Side-chain requirements of a minibinder against a UPF0102 protein

A tryptophan, with the largest side chain of any standard amino acid, sits among arginines and glutamines on a helix of the target, the UPF0102 protein XYCOK13_14870 from Paenibacillaceae. The variants below explore how a 70-residue minibinder fits this protein. All structures and binding effects described here are predicted by computation, and none has been measured.

Target sequence: MNSRRLGKKALGDAGERSAAAFLAARGYRLLEQNWRCRSGELDIIAEKGARLIFVEVRTRQSDRKGTAAESVDVRKQWKLRQLAQIYLQQSRRQEEQVQFDVLALMWNGSEWSIQHIEHAF

Starting binder sequence: DEHDDDDDDEDYDNDSPTASDRVINRFFRLFEKLNKGDADDETYMQLEKLYDKYGPSWFFRLLRAIRRRQ

Structure prediction before any mutation:
């Protein structure tokens, strides 16, 4: 097993794959991954029960404290809400319960440590 | 565009049919600034205030109401 450091893009790509698998194993139905529109992109869009969940994936490497779980700043939060609204319009969904989560993934050199922060903002 | 706090006292009340329209119009103007790239710190603070008061499900219901009224 190699604890080699990953480049930023490779870390992000691997983290998103791990995040998708994490959610699927816990009963989330994944609707979209890397959904894009003219205004930006959403990492994962999932549903569970009657909830539509927009998941922001954050990855860090070699962090002994789990700082990947730091809050998303207010401007990013509103960007994500803007993108979610565009998705809802385009998909013609009438969801009354929407939720914004963060999946914080930490690569320690051999495995992912995953923290799921529900209702993050 | 010099708005004091004449109609932003966040009184979403059910006493008046136009109270819902005022909230929707205020949100629409703020959200339009976001879409145009004209949002400043005050815009984000006011949006956050509305979001805290109405929550995410009300937020999306208000957006759908605005769409249906157009």
């Amino acid at each position: 097993m190699n604890s080699r450091r990953l480049g930023k893009k490779a870390l992000g790509d691997a983290g998103e794959r791990s995040a998708a698998a994490f959610l699927a194993a816990r009963g989330y139905r994944l609707l979209e991954q890397n959904w894009r529109c003219r205004s930006g992109e959403l990492d994962i869009i999932a549903e569970k029960g009657a909830r539509l969940i927009f998941v922001e994936v954050r990855t860090r490497q070699s962090d002994r404290k789990g700082t990947a779980a730091e809050s998303v700043d207010v401007r990013k939060q509103w960007k994500l809400r803007q993108l979610a609204q565009i998705y809802l319009q385009q998909s013609r969904r009438q969801e009354e319960q929407v939720q914004f989560d963060v999946l914080a993934l930490m690569w320690n050199g051999s495995e992912w440590s995953i923290q799921h922060i529900e209702h993050a903002f | 565009d010099e708005h004091d706090d004449d109609d932003d006292d966040e009184d979403y009340d059910n006493d008046s049919p136009t109270a819902s329209d005022r909230v929707i119009n205020r949100f629409f103007r703020l959200f339009e600034k976001l879409n145009k790239g004209d949002a400043d710190d005050e815009t984000y603070m006011q949006l956050e205030k509305l979001y805290d008061k109405y929550g995410p499900s009300w937020f999306f219901r208000l957006l759908r109401a605005i769409r249906r009224r157009q």

Each variant carries two binder mutations and is compared with the parent sequence, meaning the best design up to that point. The starting binder cannot be placed reliably on the target, so its contacts are unknown.

(1) Y44V and L47Y remove one aromatic ring from the binder's third helix and add another a turn later. Predicted binding is weaker, and the parent sequence is kept. With no dependable model of either complex, contacts cannot explain the difference.

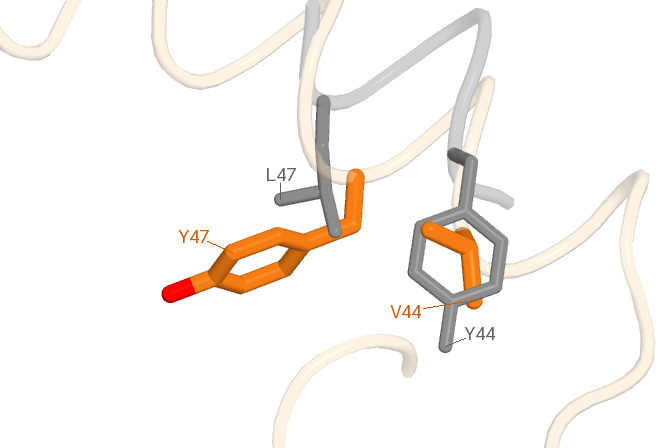
Y44V and L47Y, with the parent laid onto the variant's pose, old side chains in gray and new in orange; target residues, blue in close-ups, are too distant to appear here. In every panel, a dashed line is a polar contact in that particular model; the text follows the consensus of the predictions, so the two can differ.

(2) F31Y adds a hydroxyl to a ring in the second helix, while E48F replaces an acid in the third with a bulky aromatic group. The pair is predicted to impair binding and is dropped. The binder's placement remains uncertain, as does the cause.

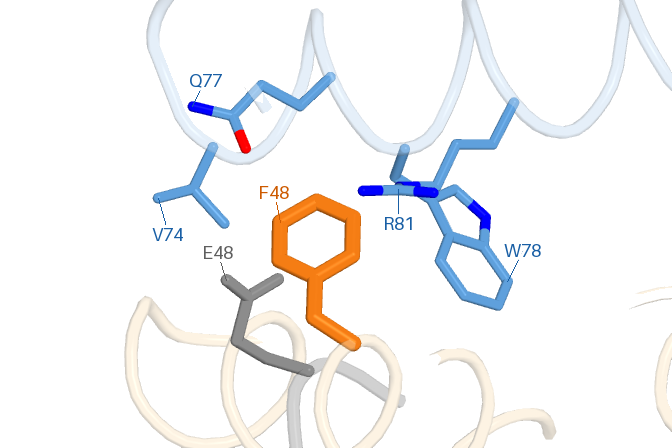
E48F beside target Val74, Gln77, Trp78 and Arg81.

(3) Y51F removes a hydroxyl in the third helix, and F60N exchanges a ring in the fourth for a small amide. This variant is inferior by the score and is set aside, again without a trustworthy interface to interpret.

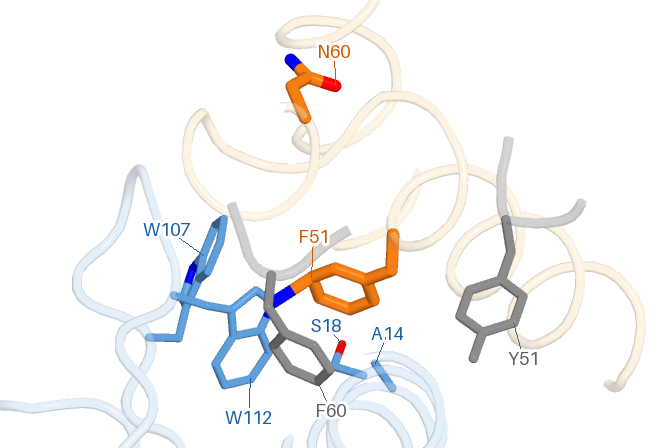
F60N and Y51F with target Ala14, Ser18, Trp107 and Trp112, the parent overlaid on the variant's pose.

(4) L47N and P56N put asparagine in place of nonpolar residues in the third and fourth helices. Binding is predicted to weaken, so the parent sequence stands. No reliable arrangement emerges to suggest why.

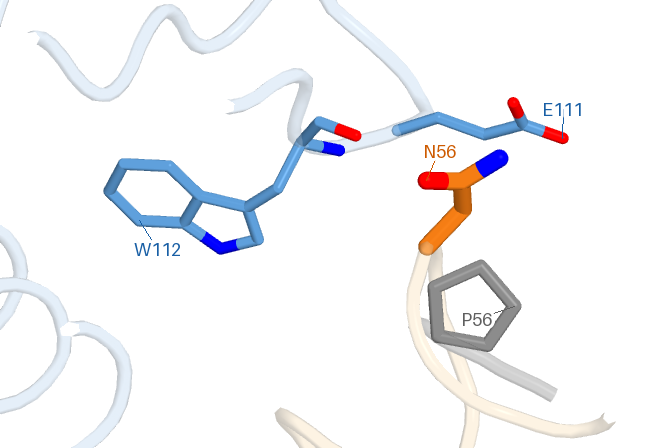
P56N with target Glu111 and Trp112, the parent overlaid on the variant's pose.

(5) F31Y is now paired with E48Q, which turns the acid into a neutral amide of similar size. Neither original residue has assignable contacts. Predicted binding is much stronger, and this variant becomes the parent sequence. The binder takes up a defined position, in which its Tyr31 lies against target Gln82 and Gln85 and hydrogen-bonds to the latter, while its Gln48 hydrogen-bonds to target Trp78 and Arg81. Variant 2 differs only at position 48, so glutamine suits that site far better than phenylalanine, perhaps because the ring is too bulky. The separate contribution of F31Y is unknown.

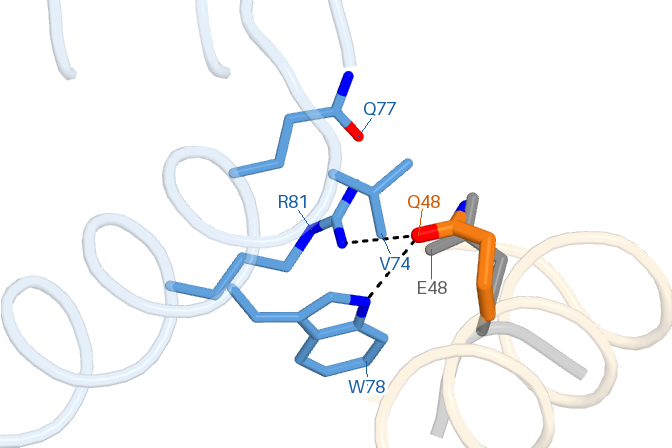
E48Q beside target Val74, Gln77, Trp78 and Arg81.

(6) S57K and F60L both alter the fourth helix, where Ser57 has no lasting contact and Phe60 rests against target Arg81, Leu88, Val98 and Phe100. The variant is far inferior by the score and is discarded. Of those partners, Leu60 keeps only Val98. Binder Tyr31 also loses its hydrogen bond, and binder Arg67 parts from target Gln89. Leucine is probably too small to span this largely hydrophobic patch, although its effect is not isolated.

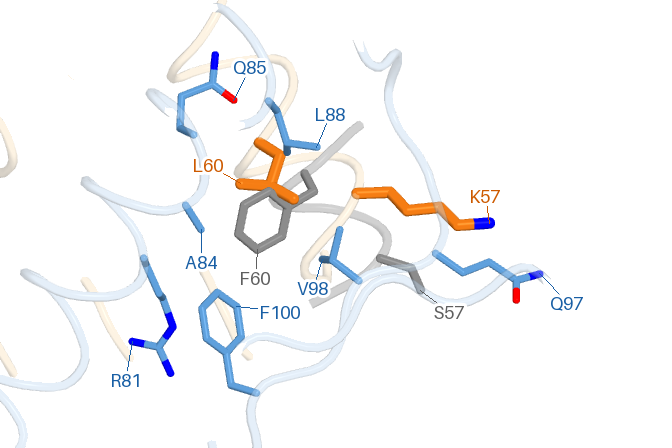
F60L and S57K with target Arg81, Ala84, Gln85, Leu88, Gln97, Val98 and Phe100.

(7) F59S and R67T shorten two side chains of the fourth helix: Phe59, which contacts target Trp78 and Arg81, and Arg67, which reaches target Gln89. Together they are predicted to impair binding severely, and neither is kept. The complex loses its defined geometry, plausibly because serine cannot replace the broad face that a ring offers to tryptophan and arginine.

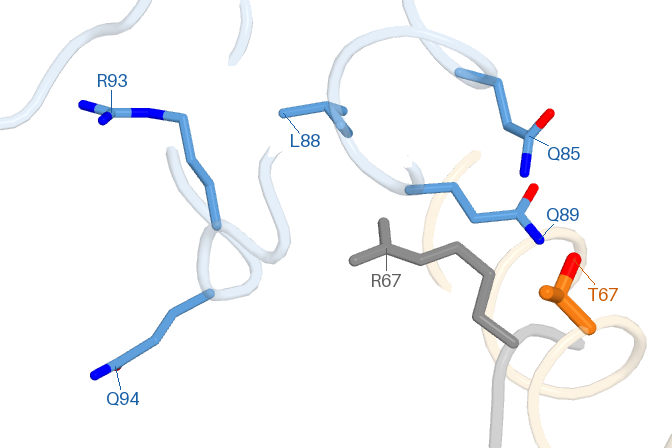
R67T with target Gln85, Leu88, Gln89, Arg93 and Gln94.

(8) F59Q and R67L address the same contacts, placing an amide by target Trp78 and Arg81 and a hydrocarbon by target Gln89. Predicted binding is much weaker, leaving the parent sequence unchanged. The binder cannot be positioned with confidence. A longer polar residue may be no substitute for its Phe59 either, though both this variant and the preceding one also remove Arg67.

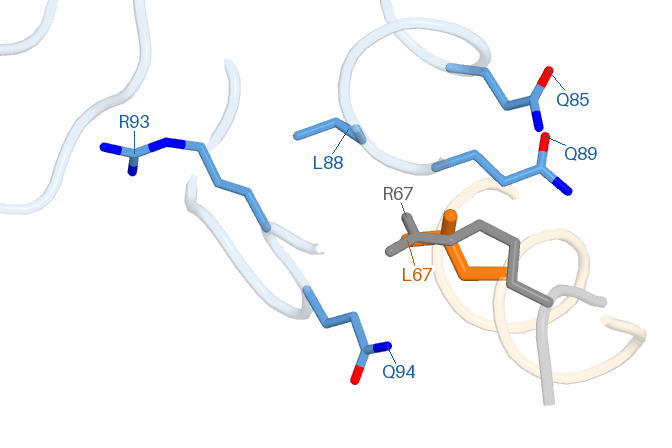
R67L with target Gln85, Leu88, Gln89, Arg93 and Gln94.

(9) Y31R and F59L replace two rings, the first touching target Gln82 and Gln85, the second target Trp78 and Arg81. By the score the result is far inferior, and it is rejected. No reliable contacts remain to be read. A positive charge near target Arg81 may be unfavorable, or leucine may lack the flat surface needed at position 59.

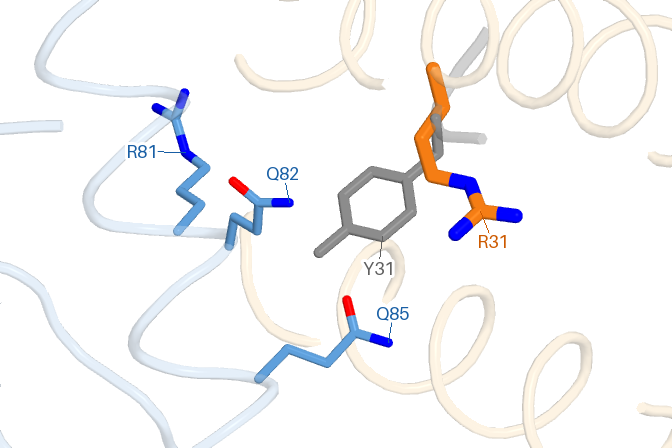
Y31R beside target Arg81, Gln82 and Gln85.

(10) Y31L and F60L substitute leucine for the rings that meet the target's two glutamines and its hydrophobic patch, respectively. A large loss of binding is predicted, and the parent sequence is retained. The variant has no settled placement, which suggests that hydrophobicity alone cannot replace aromatic size and shape at one or both positions.

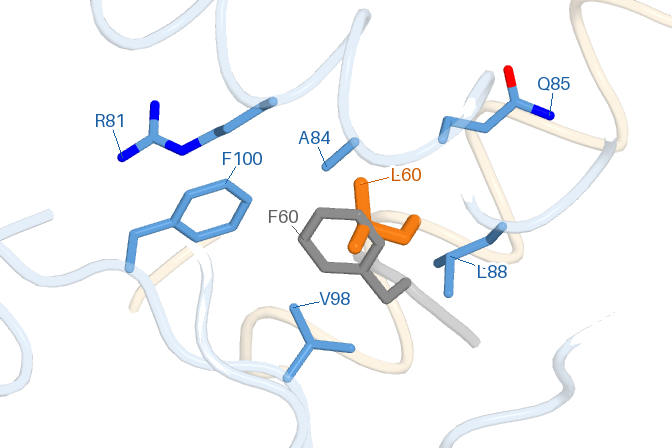
F60L with target Arg81, Ala84, Gln85, Leu88, Val98 and Phe100.

(11) L47Y enlarges a residue lying against target Trp78, and F60Q makes the side chain on the hydrophobic patch polar. These mutations are predicted to impair binding greatly and are not carried forward. The model is too uncertain to show why, but crowding at the tryptophan and the cost of burying an amide are both plausible.

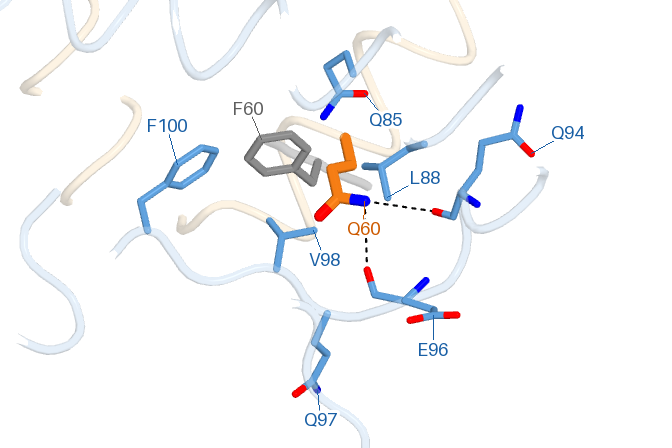
F60Q with target Gln85, Leu88, Gln94, Glu96, Gln97, Val98 and Phe100.

(12) Y51F and F59P change two residues that both contact target Trp78 and Arg81, with Tyr51 also reaching target Phe121. Predicted binding is far weaker, so the pair is dropped. No dependable complex is obtained. Proline is the likelier cause, since it removes a ring and tends to disrupt helices, but the missing hydroxyl may also matter.

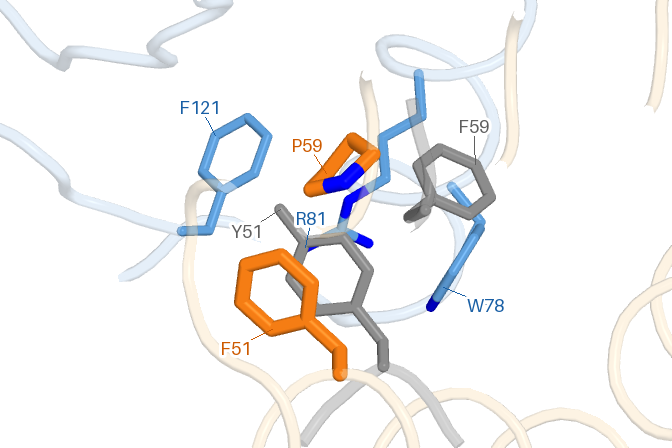
Y51F and F59P with target Trp78, Arg81 and Phe121.

(13) S57K and L63M modify the fourth helix at Ser57, which has no steady partner, and Leu63, which leans on target Gln85. The variant is superior by the score and becomes the parent sequence. Lys57 grazes target Glu96 and Met63 keeps the contact with Gln85, although binder Tyr31 loses its hydrogen bond to that glutamine. Charge attraction or methionine's flexibility could account for the gain. The presence of S57K here also points to F60L as the liability in variant 6.

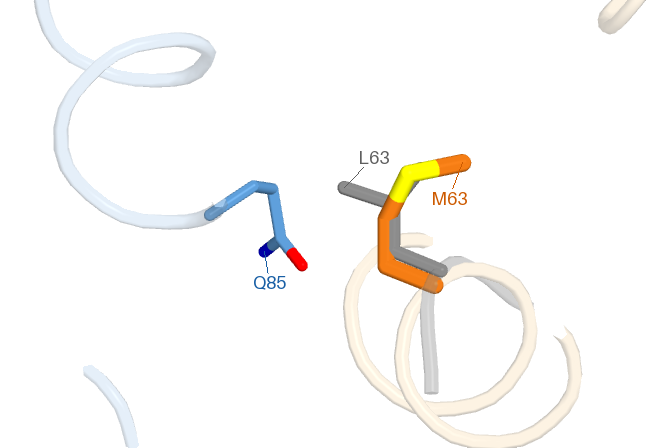
L63M beside target Gln85.

(14) L47F enlarges the leucine against target Trp78, while R67M replaces an arginine that now hydrogen-bonds to target Gln85 and touches target Leu88 and Gln89. Predicted binding is much weaker, and the variant is set aside. Phe47 still meets Trp78, Met67 contacts Gln85 and Gln89, and the backbone of binder Ala39 gains a hydrogen bond to target Arg75. However, binder Tyr31 and Leu34 leave target Gln82, and binder Gln48 loses its bond to Trp78. The larger ring may be shifting the binder on the target helix.

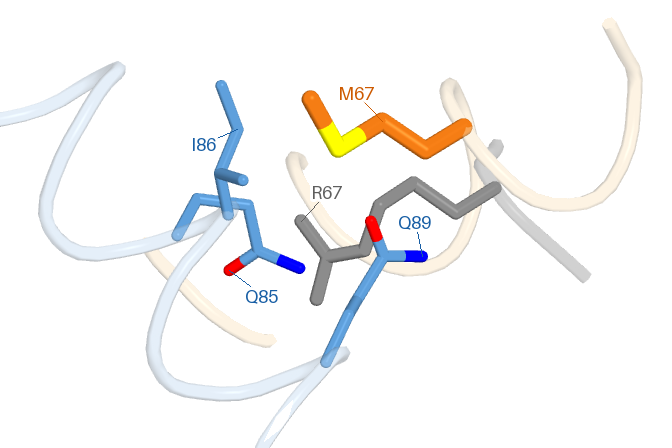
R67M with target Gln85, Ile86 and Gln89, the parent overlaid on the variant's pose.

(15) Q48A and R67M remove side chains that hydrogen-bond to the target, Gln48 to Trp78 and Arg81, and Arg67 to Gln85. The combination is predicted to improve binding and is adopted as the parent sequence. Ala48 sits against target Val74 and Met67 against target Gln85, while binder Tyr31, Leu34 and Asn35 all lose contact with target Gln82. Close nonpolar packing may outweigh exposed hydrogen bonds, for which water competes. Because variant 14 shares R67M, its decline more likely stems from L47F, unless Q48A compensates here.

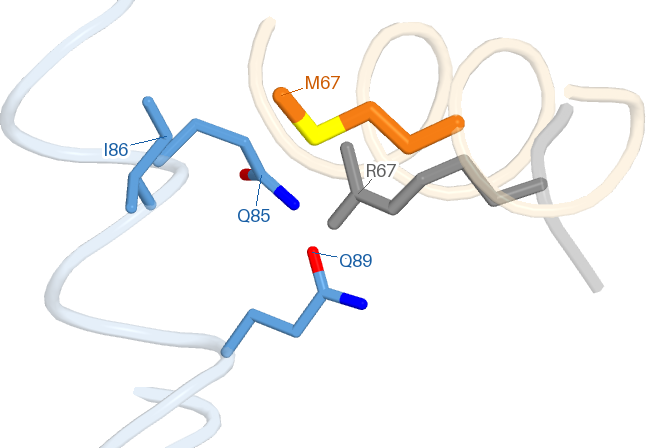
R67M with target Gln85, Ile86 and Gln89, the parent overlaid on this variant's pose.

(16) M45E puts a charge on a third-helix residue that only brushes target Val74. F60L shrinks the side chain now covering target Ala84, Gln85, Leu88, Val98 and Phe100. The variant is far inferior by the score and is not kept. Its placement is unreliable, and although Glu45 may contribute, the decline agrees with every other replacement of binder Phe60.

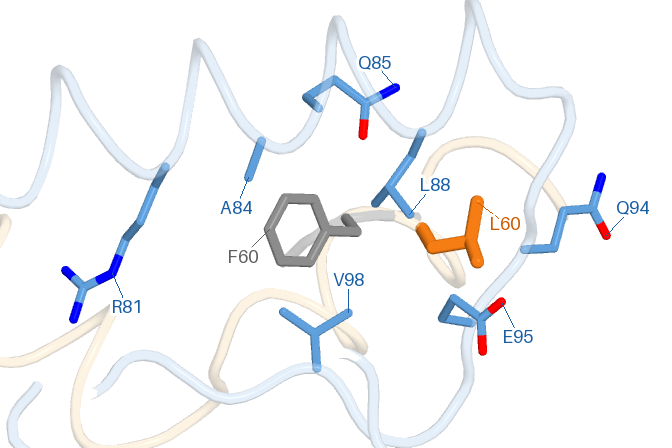
F60L with target Arg81, Ala84, Gln85, Leu88, Gln94, Glu95 and Val98, the variant overlaid on the parent's pose.

The best design overall is variant 15, which differs from the start by F31Y, E48A, S57K, L63M and R67M. Its predicted binding is much stronger than that of the starting binder, and its interface is modelled with confidence.

Final binder sequence: DEHDDDDDDEDYDNDSPTASDRVINRFFRLYEKLNKGDADDETYMQLAKLYDKYGPKWFFRLMRAIMRRQ

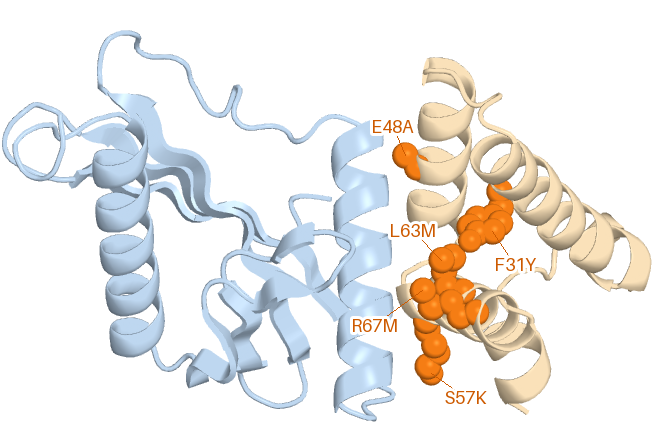
The whole final complex, with the target pale blue, the binder pale orange and side chains that differ from the start as orange spheres.

The predictions favor a binder that covers two neighboring regions of the target. At the first, target Trp78 is surrounded by aromatic and aliphatic side chains from three binder helices: Phe27, Tyr31, Leu34, Tyr44, Leu47 and Phe59. Binder Tyr51 and Phe59 also lie against target Arg81. At the second, binder Phe60 spans the hydrophobic patch formed by target Ala84, Leu88, Val98 and Phe100.

Around these regions, the favored design has a small residue at position 48 against target Val74 and flexible methionines at 63 and 67 against target Gln85. It also offers complementary charges, with binder Asp41 forming a salt bridge to target Arg75 and binder Lys57 lying by target Glu96. Several hydrogen bonds to the target helix appear dispensable.

The predictions disfavor replacing the phenylalanines at 59 and 60, exchanging the ring at 31 for leucine or arginine, and introducing a ring at 47 or 48. Since the mutations come in pairs, these preferences are inferences, firmest at positions 59 and 60, where the same outcome recurs with different accompanying mutations.